User: How does this 68-residue minibinder sit on its target, the RPW8 domain of the probable disease resistance protein At4g33300 from Arabidopsis thaliana?

Target: MAITDFFAGEIATELLKQLFTISTTAWRYKNTAKQLLTLIDSIRPTIKEIQYSGVELPAHRQAQIGMLFDTLEKGKKLTDKVLSSKRWNLYRQLTLARKMEKLEKTISNFLKNEVFTHILADVHHLRADTSVRLDRVDMSLDRVIQQVG

Starting design: SRRALLRRLRRRALQLAREQRRAARRYKRAETDGSMSPEESGETFASVERDLRSLERRLAAVQRELAA

This is the structural model for those sequences.
């Protein structure tokens, strides 16, 4: 597998798997892991729709998607650390718990600010624009063909 | 001839319009049924957009030539 195979949908799926394990095996993180499970599961279909939209979004939307992907990737690294952490290291356990809470807040803010709704609206608008442009090209070609005659 | 070229471009535009509509219908069905991946429709949308940009450029070139 190439390291460049970072699709947000695949990362979200792996993150869900690790969060489920954490929620059932690590009492310290149980509540935060369950909250994250709910959040990630709710946005996963939307992430796939954005990922496979087939349109080129404007730069500010690309930046928002980039922040989401970075957040998911950091989340996966965090859950890896939680699963590998030693129970006797209280400082590390507390530090990781705080990072899990911060991750939950970051993802929750994407939902509260309706970032996904705005991105999907732009995707649908751009698809409609393509259809309008196709009609325009057809009509223009018809006119030019008649002029050449 | 120029007329023959322009007719070929128009046939291509009509083909792309049909492809766009079919992809949109498949996407809508997949969303309703949950049976198909959006990946195939996304590839079609991207291909149509790329080829449309090419047609737009070629049309603009012809229009500039006729305006001269």
């Amino acid at each position: 597998m190439a390291i460049t195979d970072f699709f947000a949908g695949e990362i979200a799926t792996e993150l869900l798997k690790q969060l489920f394990t954490i929620s059932t095996t690590a009492w310290r993180y149980k509540n935060t892991a369950k909250q994250l499970l709910t959040l990630i599961d709710s946005i996963r279909p939307t992430i796939k729709e954005i990922q496979y939209s087939g349109v080129e979004l404007p730069a500010h939307r690309q930046a928002q998607i980039g922040m989401l992907f970075d957040t998911l990737e950091k989340g996966k690294k965090l859950t890896d650390k939680v699963l590998s952490s030693k129970r006797w290291n209280l400082y590390r356990q507390l530090t990781l718990a705080r990072k899990m809470e911060k991750l939950e807040k970051t993802i929750s803010n994407f939902l509260k600010n309706e970032v996904f709704t705005h991105i999907l609206a732009d995707v649908h608008h751009l698809r409609a624009d393509t259809s309008v442009r196709l009609d325009r090209v057809d009509m223009s070609l018809d006119r030019v063909i008649q002029q050449v005659g | 001839s120029r007329r023959a070229l322009l007719r070929r471009l128009r046939r291509r535009a009509l083909q792309l319009a049909r492809e766009q509509r079919r992809a949109a219908r498949r996407y809508k069905r997949a969303e309703t049924d949950g049976s198909m991946s959006p990946e195939e429709s996304g590839e079609t949308f991207a291909s149509v957009e790329r080829d449309l940009r090419s047609l737009e450029r070629r049309l603009a070139a012809v229009q500039r030539e006729l305006a001269a």

Advisor: Its two helices lie along the target's C-terminal helix. Binder leucines 6, 9, 16, 52 and 59 cover a hydrophobic strip running from target Leu134 to Ile145. Binder Glu49 and Glu56 form salt bridges with target Arg133, while binder Pro38, Glu39 and Phe45 meet the target loop around Tyr52 and Gly54. All structures and binding effects here are computed, not measured.

User: With that as the reference, what does S41R do?

Advisor: It is predicted to strengthen binding. Neither serine nor arginine at this helix 2 position touches the target steadily, so local contacts don't explain the gain. The pose shifts, however: binder Leu6 and Arg10 reach target Val148, and binder Ala13 meets target Ile145. This variant becomes the reference.

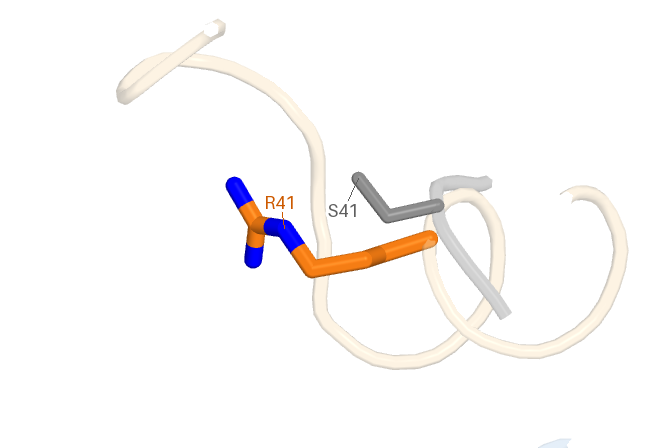
S41R, with the old side chain gray and the new one orange; target residues, blue elsewhere, are too distant to appear. The close-ups each come from a single predicted structure, whose polar contacts are dashed; the text counts only contacts that most of the models share.

User: What about L6M with E39I?

Advisor: Predicted binding is essentially unchanged, so neither is kept. In helix 1, Met6 rests on target Val148 as leucine does. In helix 2, Ile39 trades the glutamate's contact with target Tyr52 for one with Lys48.

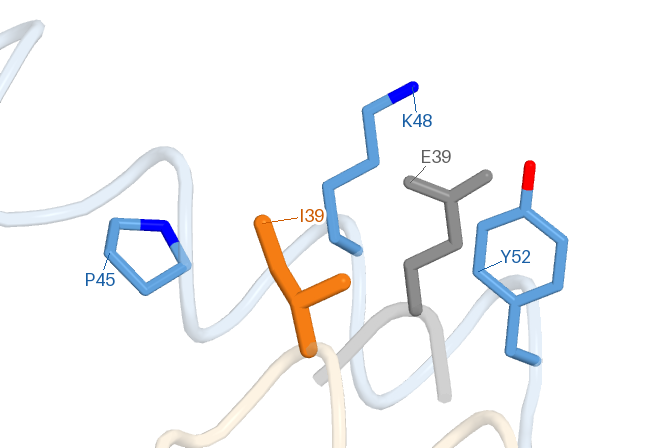
E39I with target Pro45, Lys48 and Tyr52.

User: And Q20K?

Advisor: The modelled interface holds level, and the reference stays. Gln20, in helix 1, hydrogen-bonds to the backbone of target Leu134. Lysine instead forms a salt bridge with target Asp138, so one polar interaction may compensate for the other.

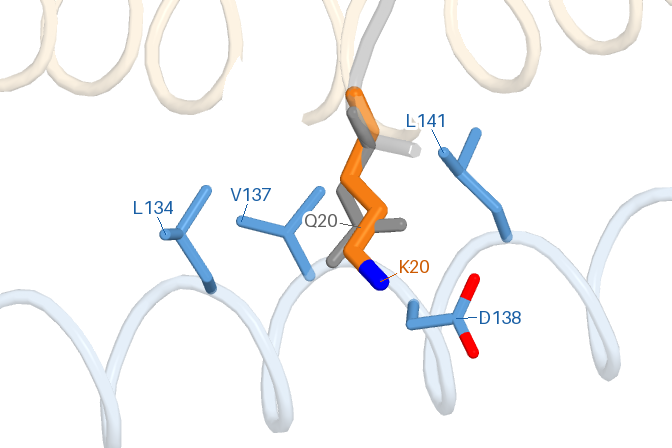
Q20K with target Leu134, Val137, Asp138 and Leu141.

User: How do E49L and L66V fare together?

Advisor: The pair is predicted to stabilize the complex, and both carry forward. Binder Leu49 only grazes target Thr130 and Arg133, giving up the glutamate's hydrogen bond and salt bridge. Val66, near the end of helix 2, retains leucine's contacts with target Gln147 and Val148. Binder Phe45 gains contact with target Gly54, which may help, but neither substitution can be credited alone.

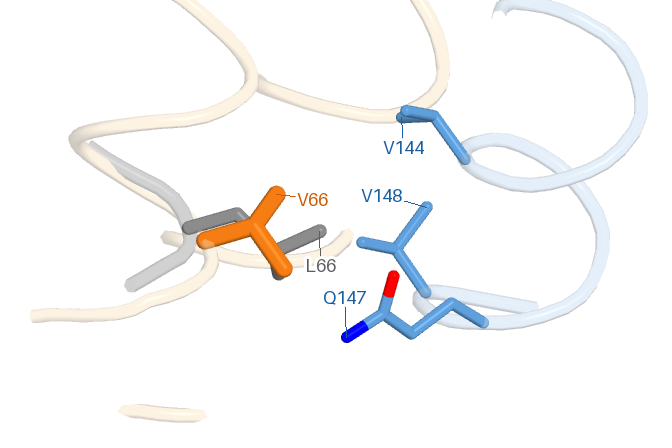
L66V with target Val144, Gln147 and Val148.

User: What does P38G do?

Advisor: It is expected to bind about as well, and is not adopted. Glycine loses most of the binder proline's contact with target Tyr52, suggesting that this contact contributes little.

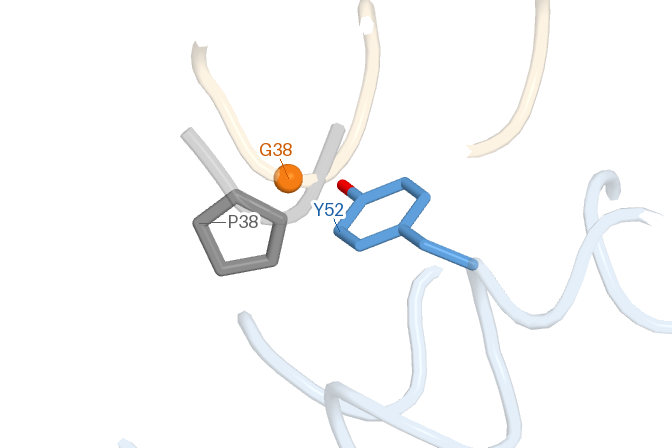
P38G with target Tyr52.

User: And L6M alone?

Advisor: Predicted binding hardly moves, so Leu6 stays. Either hydrophobic side chain covers target Val148. A backbone hydrogen bond between binder Ala46 and target Gly54 disappears, while binder Arg10 gains a bond to the backbone of target Gly149.

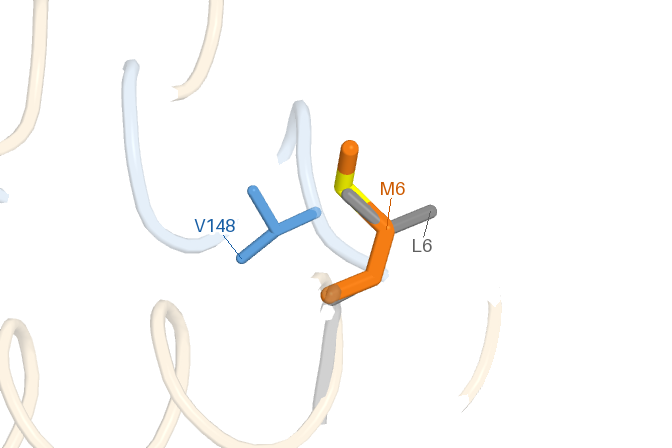
L6M with target Val148.

User: What happens with F45R?

Advisor: This substitution is predicted to weaken binding and is dropped. Phe45, in helix 2, lies against target Gly54 and Arg127. Arginine brings a positive charge beside Arg127, and binder Ala46 loses its hold on Gly54. These changes plausibly outweigh a new salt bridge from binder Glu31 to Arg127.

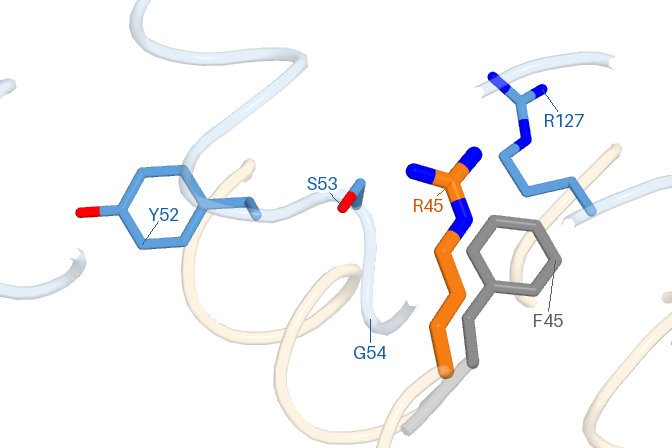
F45R with target Tyr52, Ser53, Gly54 and Arg127.

User: And F45Q?

Advisor: The modelled interface deteriorates, so Phe45 remains. Glutamine still reaches target Gly54 and Arg127, but the pose shifts. Since a neutral replacement also falls short, repulsion cannot explain both results; the aromatic ring probably fits this surface better than either flexible polar chain.

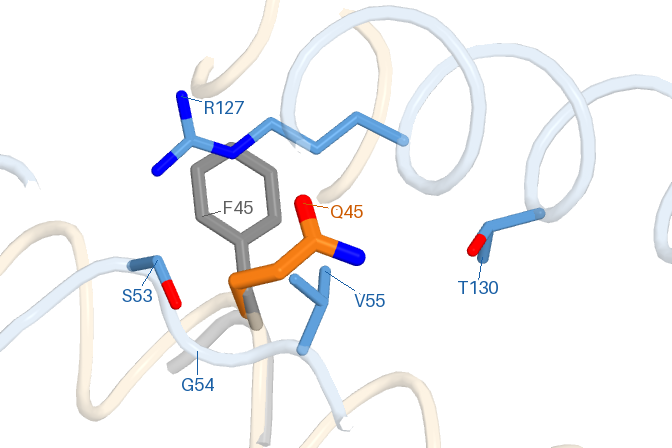
F45Q with target Ser53, Gly54, Val55, Arg127 and Thr130.

User: What about A13Y?

Advisor: This variant is expected to be a much weaker binder and is set aside. Ala13, in helix 1, sits against target Ile145. Tyrosine may be too bulky there, but the variant cannot be placed reliably, leaving its contacts unknown.

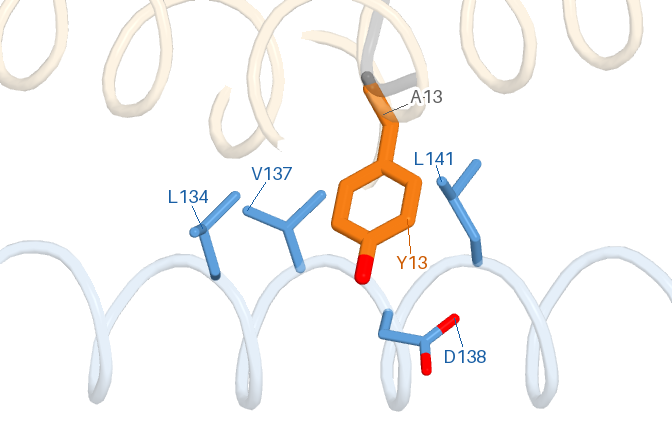
A13Y, with the old binder overlaid on the new pose, near target Leu134, Val137, Asp138 and Leu141.

User: How about L16I combined with F45R?

Advisor: Together they are predicted to impair binding, and the reference stands. Ile16, in helix 1, preserves leucine's contact with target Leu141. Binder Arg45 hydrogen-bonds to the backbone of target Tyr52 but again sits near the positive Arg127. The loss resembles that of F45R alone, leaving the effect of L16I unclear.

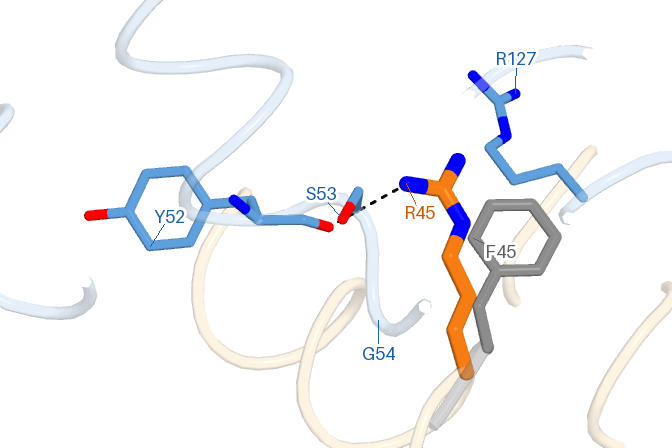
F45R in the paired variant, with target Tyr52, Ser53, Gly54 and Arg127.

User: What does Q20F do?

Advisor: It is predicted to destabilize the complex greatly, so Gln20 stays. The ring touches target Leu134, Val137, Asp138 and Leu141 but cannot make glutamine's hydrogen bond. Lysine also lacks that bond and is tolerated, so the likelier problem is a bulky nonpolar group against charged Asp138.

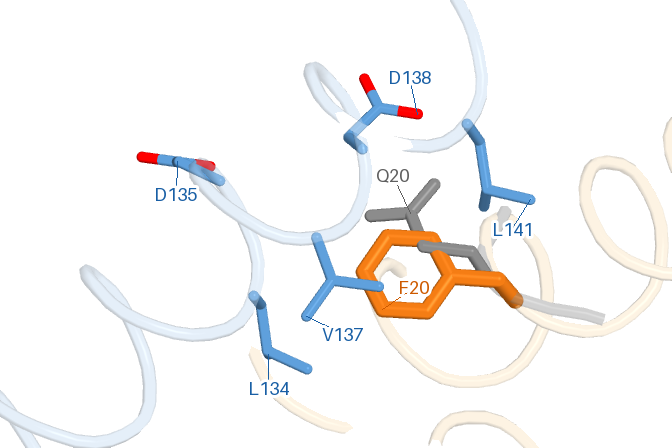
Q20F with target Leu134, Asp135, Val137, Asp138 and Leu141.

User: And Q63A?

Advisor: The modelled interface deteriorates sharply, and the variant is discarded. Gln63, in helix 2, only brushes target Ser140 and Val144, yet with alanine no dependable binding arrangement emerges. Such light contacts don't explain so large a loss.

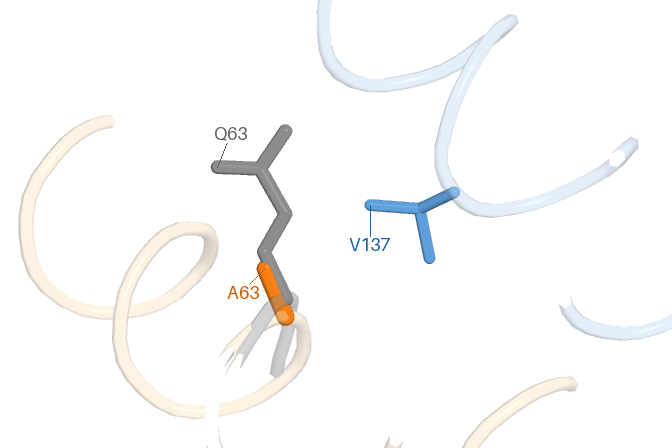
Q63A, with the old binder overlaid on the new pose, near target Val137.

User: What about L52Y with L59Y?

Advisor: They are predicted to weaken binding severely, and neither is kept. In helix 2, Leu52 nestles against target Thr130, Arg133 and Leu134, and Leu59 against target Val137, Ser140 and Leu141. With tyrosines, the binder's placement is uncertain. Larger, hydroxyl-bearing rings may not fit this strip, though either substitution could be responsible.

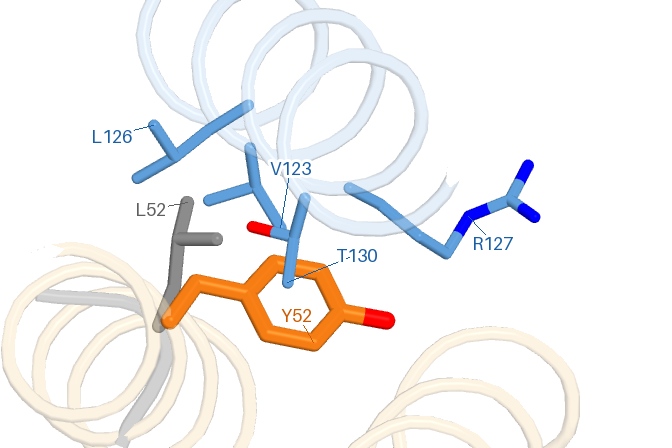
L52Y, with the old binder overlaid on the new pose, near target Val123, Leu126, Arg127 and Thr130.

User: How does G42T fare?

Advisor: A weaker binder is expected, so the reference holds. Gly42, in helix 2, skims the target loop from Tyr52 to Gly54. Threonine adds hydrogen bonds to target Arg127 and the Tyr52 backbone, but target Gly54 loses its contact with binder Phe45 and its bond to binder Ala46. The branched side chain may crowd the loop.

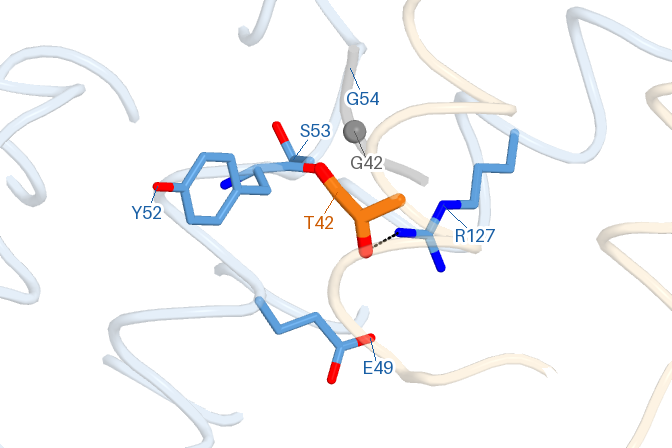
G42T with target Glu49, Tyr52, Ser53, Gly54 and Arg127.

User: And Y27H?

Advisor: It is predicted to improve binding and becomes the reference. Like tyrosine, His27 in helix 1 hydrogen-bonds to the backbone of target Arg127 and lies against that residue, Thr130, Ser131 and Leu134. The smaller ring may fit more comfortably, but the unchanged contacts don't explain the gain.

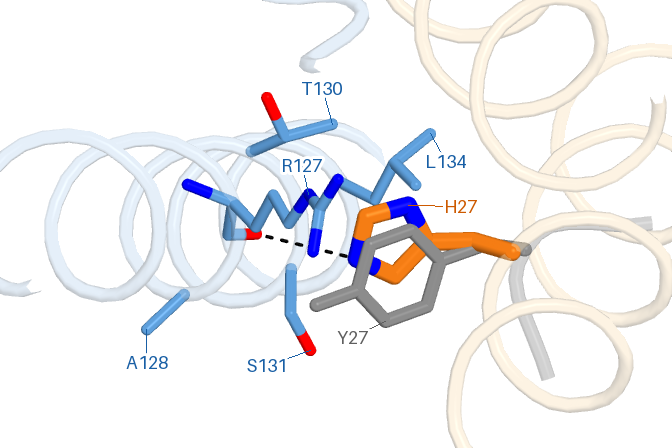
Y27H with target Arg127, Ala128, Thr130, Ser131 and Leu134.

User: Which design comes out best, and what does this target want?

Advisor: The best carries S41R, E49L, L66V and Y27H, and is expected to be a much stronger binder than the starting design.

Final design: SRRALLRRLRRRALQLAREQRRAARRHKRAETDGSMSPEERGETFASVLRDLRSLERRLAAVQREVAA

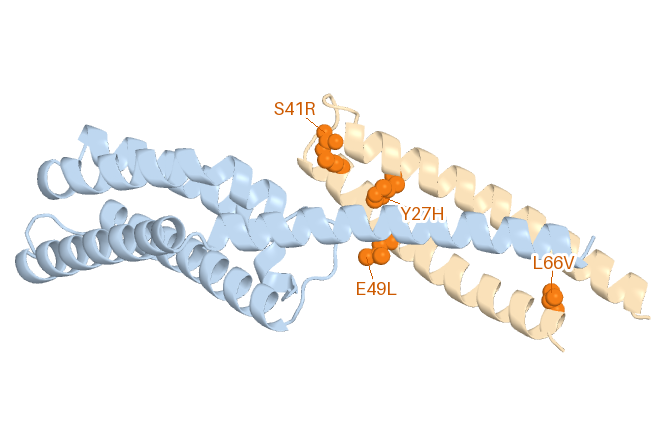
The final complex, with the target pale blue, the binder pale orange and side chains that differ from the start as orange spheres.

The predictions favor aliphatic side chains along the target's C-terminal helix: binder Leu6, Leu16, Leu52, Leu59 and Val66, with a small alanine at 13. They favor glutamine or lysine at binder position 20, facing target Asp138, and histidine over tyrosine at 27. Beside the target's Gly54 loop, they prefer binder Phe45 and Gly42, with Ala46 bonding backbone to backbone. Binder Glu56 retains its salt bridge to target Arg133, whereas the bridge from binder position 49 appears dispensable.

On the binder, they disfavor large rings at 13 or 20, tyrosines at both 52 and 59, arginine or glutamine at 45, threonine at 42, and trimming Gln63 to alanine.